# Fitting a minibinder to a strand edge on a DUF1642 protein

An exposed β-strand offers backbone hydrogen bonds to almost any strand that can lie beside it, so a selective binder must also suit the side chains around it. On this DUF1642 domain-containing protein from Nocardiopsaceae, those include charged, aromatic and small aliphatic groups. The chemical problem is to cover the nonpolar ones without leaving polar ones unpaired.

Target sequence: MTRHPIGNMDAIQQQEILKEIGGLILGDHPEKGEHLVYEMMKVAGYGSARLTAEYENGESERISPPAAVIGMANRLRAGMYQEGKGTWFSMKYVITRPSSYTVEFNYDDRPTYQFAPEPDLYVEDLKRFPRDPENIPEWLQEELRKAEAEQG

Starting 65-residue minibinder: MPFEFRAEQDGDLYYIFLDDLKVKDMPPEEAFKLIKELKEKFSKYFDVDAYIVDGKIVLELKEKE

Backbone model:
Amino acid sequence: MTRHPIGNMDAIQQQEILKEIGGLILGDHPEKGEHLVYEMMKVAGYGSARLTAEYENGESERISPPAAVIGMANRLRAGMYQEGKGTWFSMKYVITRPSSYTVEFNYDDRPTYQFAPEPDLYVEDLKRFPRDPENIPEWLQEELRKAEAEQG
Amino acid sequence: MPFEFRAEQDGDLYYIFLDDLKVKDMPPEEAFKLIKELKEKFSKYFDVDAYIVDGKIVLELKEKE
């Protein structure tokens, strides 16, 4: 079961969460980096996240994301569900100081986990966030087939 | 041997930061076995999500209703 309301998040609600994510990150790291890059991916009860401070000299460093950002990203992921189309598997959120940001959501490409989830997690995730067959990308169909074979 | 952890609360969610458990040095199957064991330890009273954040395990706990 998901911990957040599924679907029905309009564009204003999405923007409010995205602005709050930025505020939490900037508040926790007031002087680190000219750009702050938050990357998060999720499938069922498993995820990965990282926050990177980038500097204009080309250097970067990994820094700790605030815990509340994980929860807010999950709220966004659940709320952005659209019937038959699912939700996104990963998000890249880039802050440019003082407060502007861009965000990209990945619905259709295989997420690039360092520790790849077992196929059954994708089955579990699609139970929460179903997709019509035409919206299931080939890599995800492959994971579903692997999960089916492992249950045999 | 880790015996320390950090905990934070955000609303009805609790976050356990297992900073001394660095999965980046483990084979992937050992990392997932550890995650499963951690989920099981809390599963009687909590619904548990697990994250790898910068090579470390973070658990997100919600009390079961």

Nothing here was measured; all structures and binding effects are computational predictions.

The binder's third strand pairs with the target backbone from G45 to A49. Its first helix faces target Y46 and F115, its second strand meets the target helix at A67 and I70, and acidic side chains reach target R3, K42 and R62. Each mutant is built on, and compared with, the working design, meaning the best so far. Substitutions always refer to the binder.

## 1. F17A + F32M + D47A + I52W

This change is predicted to hurt binding. A17 cannot reach target A67, A47 gives up the salt bridge to target R3, and M32 keeps target Y46 and F115 but loses A116 and P117. W52 preserves the strand pairing and adds a hydrogen bond to target Q114, though it leaves Y46. The losses seem to outweigh that gain.

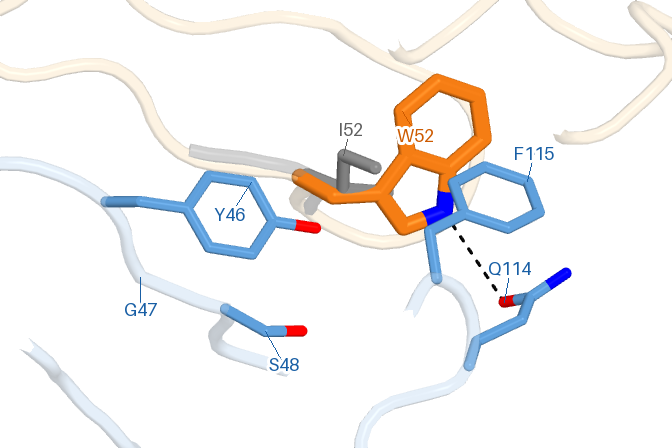
I52W near target Y46, Q114 and F115, with the old side chain gray, the new one orange and target residues blue. Each close-up shows one of several predicted models, with close polar atoms joined by dashes; the discussion ignores those that don't recur across predictions.

## 2. K24Y + V48D + D54R + E60K

These substitutions are expected to disfavor complex formation severely, and no reliable binding mode emerges. D54 and E60 had formed salt bridges with target R62 and R3. Reversing both charges puts like against like, a plausible cause, although V48D may also disturb the pairing strand.

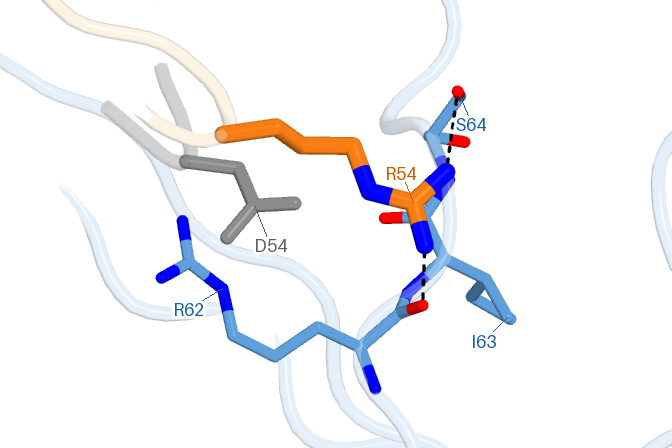
D54R beside target R62, I63 and S64.

## 3. Y15A + V48L + Y51F + E60K

With these applied, modelled binding is much reduced, and the binder's placement is again uncertain. Y15A removes a ring that covered target A67 and I70, Y51F removes the hydroxyl bonded to target N74, and E60K repeats a charge reversal near target R3. Their separate effects cannot be read.

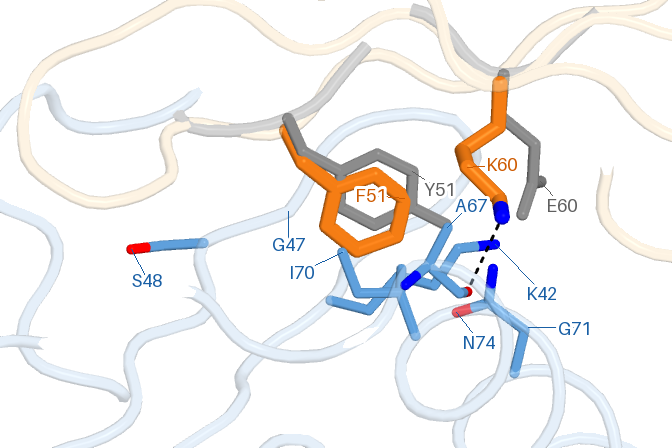
Y51F and E60K with target K42, G47, I70 and N74.

## 4. D10L + V23F + Y51N

Predicted affinity is far lower than the working design's. Y51 lay across target K42, G47 and I70, a surface that the short, polar asparagine hardly reaches. F23 loses target F115. L10 extends its contact from target A68 to A67, apparently too little compensation.

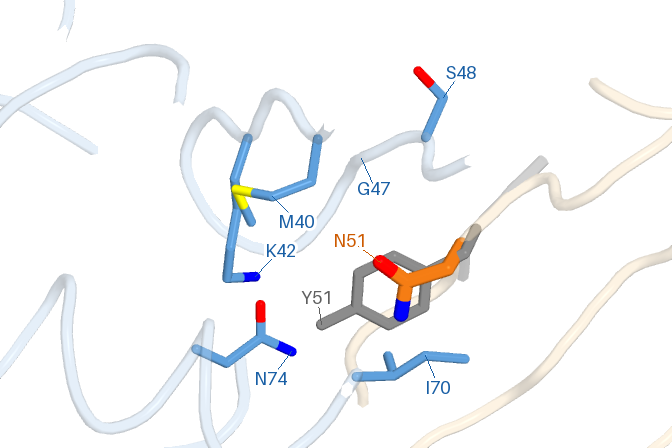
Y51N facing target K42, G47, I70 and N74.

## 5. P28L + F32I + D49Q

This mutant is predicted to bind less avidly than the working design. L28 still touches target F115, but I32 abandons the target patch of Y46, F115, A116 and P117 for E118. Neutral Q49 replaces salt bridges to target R3 and K42 with a hydrogen bond to K42. Either loss could matter.

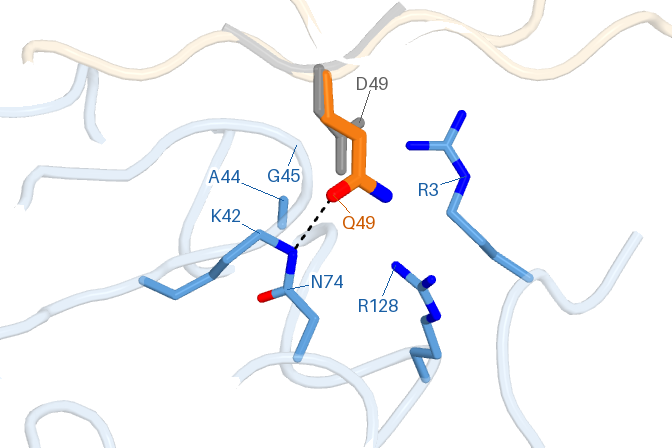
D49Q near target R3, K42 and G45.

## 6. F17E + Y51H + D54E

The change hurts predicted binding. H51 reproduces the tyrosine's contacts, and E54 keeps the salt bridge to target R62. The visible damage is on the second strand: E17 leaves target A67, while Y15 loses target I70 and its hydrogen bond to G71. A carboxylate may suit this nonpolar face poorly.

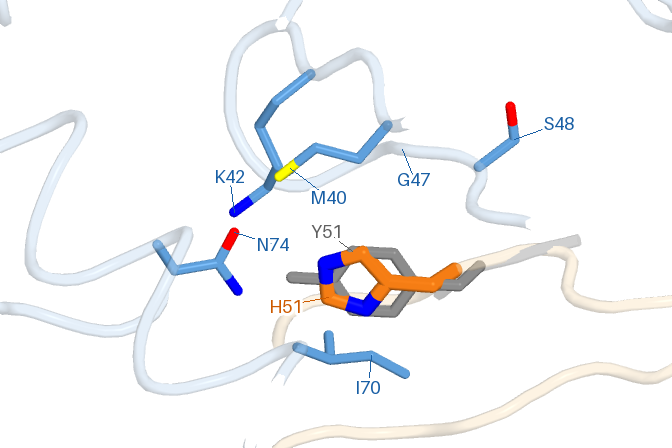
Y51H with target K42, G47, I70 and N74.

## 7. Y15F + K24Q + E60M

This set is expected to favor complex formation, and it becomes the working design. F15 retains target A67 and I70 without the hydrogen bond to the G71 backbone. M60 exchanges a salt bridge to target R3 for packing against T2 and N74, while Q24 stays peripheral. Y51 also loses its hydrogen bond to target N74.

Polar groups must shed water to pair up, so trading them for nonpolar contact can pay. That may be happening here, though no single substitution can claim the gain.

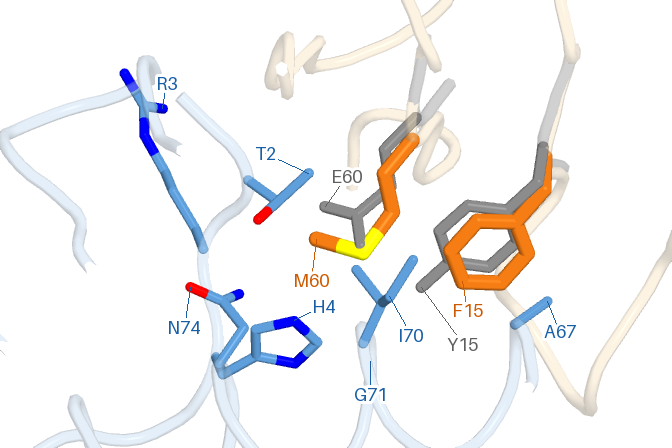
E60M and Y15F with target T2, R3, A67, I70 and N74.

## 8. D12E + I52V + K62L

With these applied, predicted binding is maintained, and the working design stays. The longer E12 reaches target R3 for a salt bridge, and L62 lies along target M1, T2 and R3. V52 keeps the strand pairing and touches target Y46 and F115. Meanwhile, D47 and D49 lose contacts with target T2, perhaps offsetting the gains.

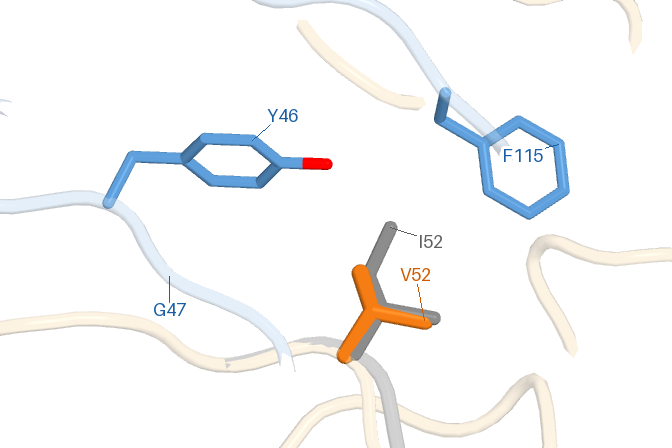
I52V beside target Y46, G47 and F115.

## 9. L13K + F32A + K39N + D49G

Computed affinity falls far below the working design's. A32 vacates the patch around target Y46 and F115, and G49 loses the K42 salt bridge and the hydrogen bonds to T2. N39 no longer bonds to the target G45 backbone, and K13 leaves target H4. With every substitution removing an interaction, blame cannot be assigned to one.

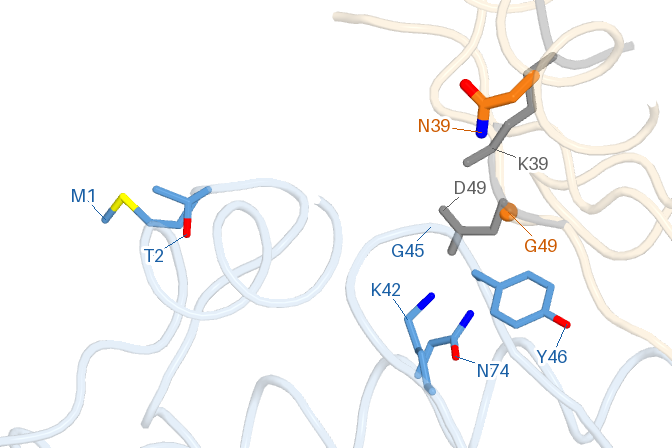
D49G and K39N near target T2, K42 and G45.

## 10. F15L + V48L + D54E

This mutant is predicted to bind far less avidly. L15 still meets target A67 and I70, but position 48 loses its backbone pairing with target M1. E54 bonds to target S64 instead of R62, although the same substitution kept that salt bridge in mutant 6. These modest shifts do not fully explain so large a drop.

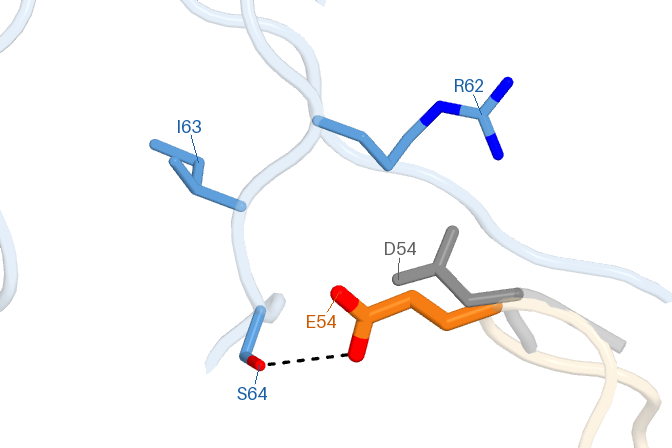
D54E beside target R62, I63 and S64.

## 11. A31R + D49Q + A50G + I52V

The change is expected to hurt binding badly. A31 sat against target F115, whereas the long, charged arginine only grazes Q114. Q49 again gives up the salt bridge to target K42, along with M1 and T2. G50 and V52 keep the backbone pairing, but V52 loses target Y46, and glycine may loosen the strand.

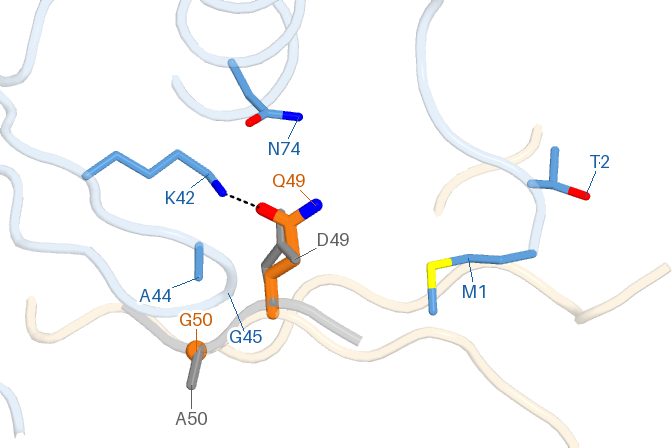
D49Q and A50G near target M1, T2, K42 and G45.

## 12. F17Y + A50L + Y51W + V53A

These substitutions are predicted to disfavor complex formation strongly, despite several new contacts. Y17 meets target A67, L50 reaches Y46, and W51 spreads to M40 and A49. However, A53 retreats from target P65, and F32 loses target Y46. The bulkier strand may displace existing packing, so added contact need not mean a better fit.

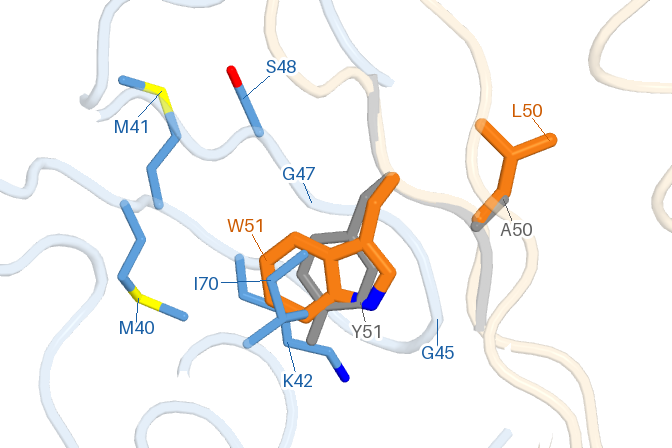
Y51W and A50L with target M40, K42, G47 and I70.

## 13. K22Y + Y51K + M60E

With these applied, computed binding is much reduced, and the binder docks differently. K51 and E60 both lose their hold on the target. Y22, at a position previously outside the interface, takes over the target surface of K42, G47, S48 and I70 and pairs with the A49 backbone. The swap suggests that this surface attracts an aromatic ring.

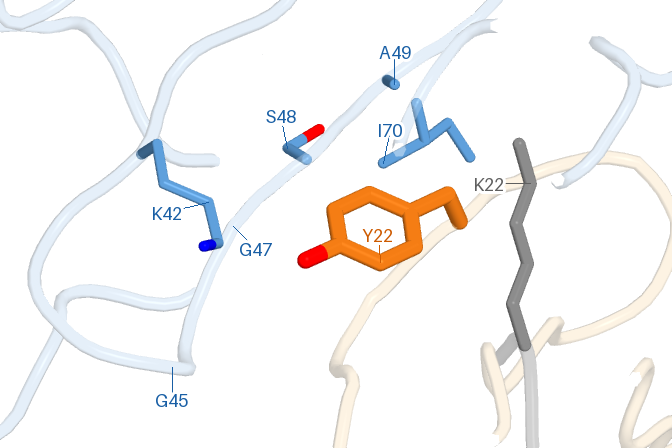
K22Y with target K42, G47, A49 and I70, the old binder being laid onto the new pose.

## 14. F32Y + D49N + K62Y

Modelled affinity is far lower. Y32 gains a hydrogen bond to the target A116 backbone but loses Y46 and P117. N49 resembles aspartate in shape, yet cannot form the salt bridge to target K42 and loses M1 and T2. New hydrogen bonds from Y62 to target H4 and N74 do not rescue the mutant.

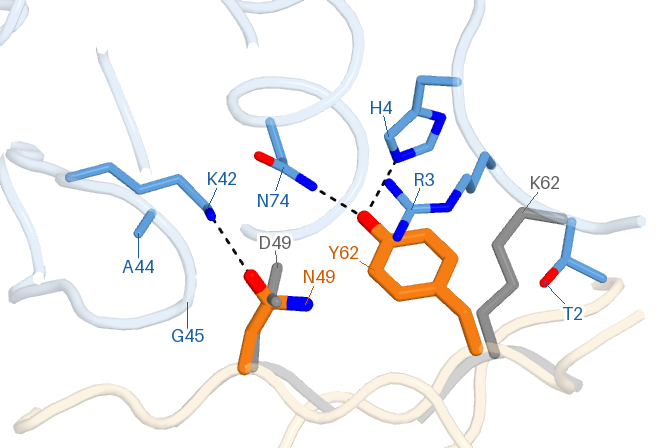
D49N and K62Y near target T2, H4, K42 and N74.

## 15. L13E + F15Y + Y51P

This mutant is expected to bind far less avidly. Of the tyrosine's partners, P51 keeps only target G47, and proline, lacking an amide hydrogen, probably distorts the pairing strand. Y15 bonds to the target A67 backbone but leaves I70, while E13 only brushes target H4 and G71.

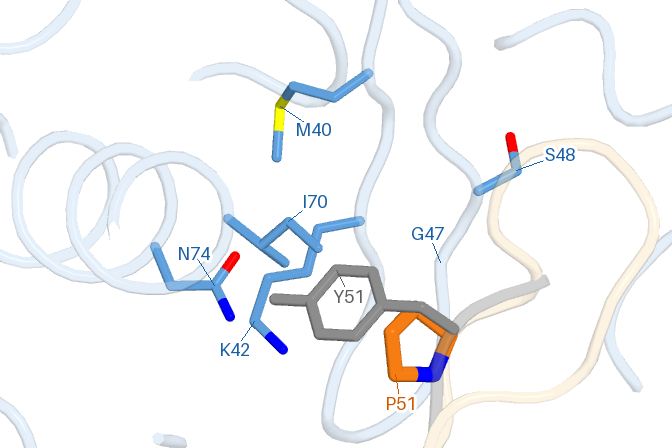
Y51P facing target K42, G47, S48 and I70.

## 16. M26E + F32Q + A50N

The change is predicted to hurt binding. N50 retains the backbone hydrogen bonds, and E26 remains at the margin. Polar Q32 loses the whole target patch around Y46 and F115, and the binder's neighboring A31, I35 and K39 lose contacts too. This suggests that F32 helps seat the binder's helix.

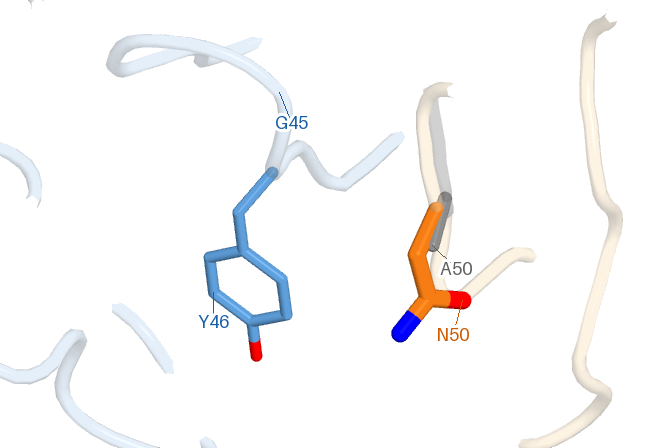
A50N beside target G45 and Y46.

## 17. D12E + L18Y + Y51F + K62L

This set is predicted to favor complex formation, and it becomes the working design. As in mutant 8, E12 pairs with target R3 and L62 lines the target's N-terminus; binder E63 and E65 also engage R3. F51 keeps target K42, G47 and I70, exchanging S48 for M40. Its missing hydroxyl had already lost target N74 as a partner, so it may have been dispensable.

Y18 makes no lasting contact with the target. Y51F is a tempting explanation, but this mutant differs from mutant 8 at positions 18 and 52 as well.

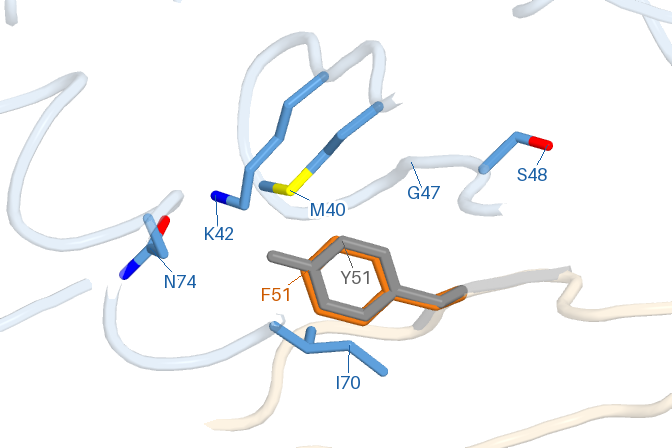
Y51F with target M40, K42, G47 and I70.

## 18. F17H + V23I + I52V

With these applied, modelled binding is maintained, and the working design stays. H17, like the phenylalanine before it, only skims target A67. The larger I23 reaches target F115, and V52 reproduces the isoleucine's contacts, consistent with either β-branched side chain fitting here.

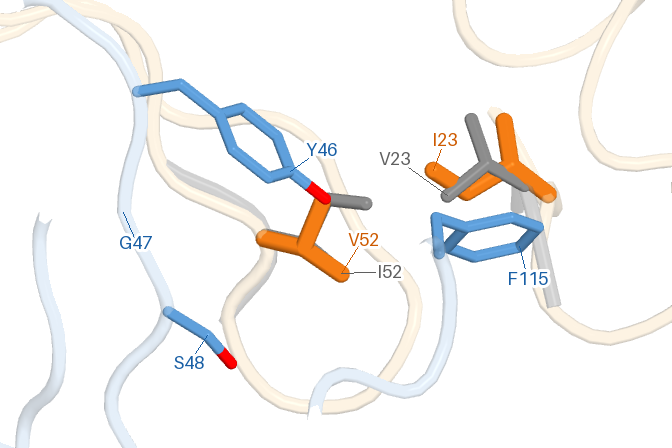
I52V and V23I with target Y46, G47, S48 and F115.

## The resulting design

The best design is mutant 17, carrying D12E + Y15F + L18Y + K24Q + Y51F + E60M + K62L. Its interface is modelled with confidence, and it is predicted to bind far better than the starting design.

Final sequence: MPFEFRAEQDGELYFIFYDDLKVQDMPPEEAFKLIKELKEKFSKYFDVDAFIVDGKIVLMLLEKE

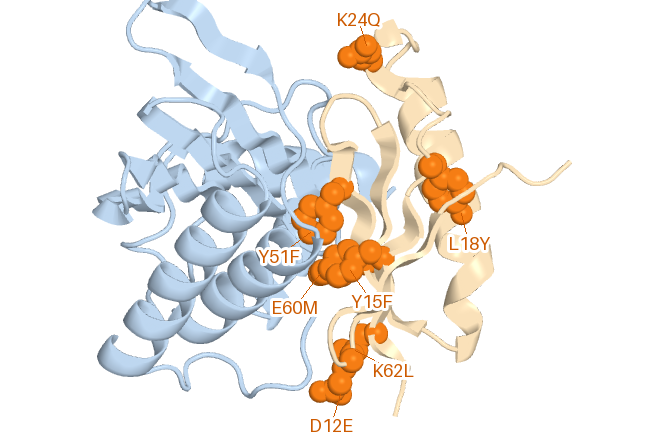
The final complex, with the target pale blue, the binder pale orange and side chains that differ from the start as orange spheres.

## What this target wants

The predictions favor an intact third strand, with binder A50 and I52 pairing with target G45, G47 and A49. Position 52 accepts isoleucine or valine. Phenylalanine suits position 51, over target M40, K42 and I70, and position 15, against A67 and I70. F32, flanked by small A31, covers the region around target Y46 and F115; every mutant replacing it fared worse.

They also favor keeping D49 and D54 opposite target K42 and R62, with E12 and E65 near R3. Every mutant that neutralized position 49 lost ground. Nonpolar M60 and L62 suit the target's N-terminal segment.

Because substitutions came in groups, the warnings are inferences: avoid positive charge at 54 and 60, bulk at 31 and 50, and proline, lysine or a small polar residue at 51. Extra hydrogen bonds did not rescue designs that gave up the nonpolar packing or the salt bridge to target K42.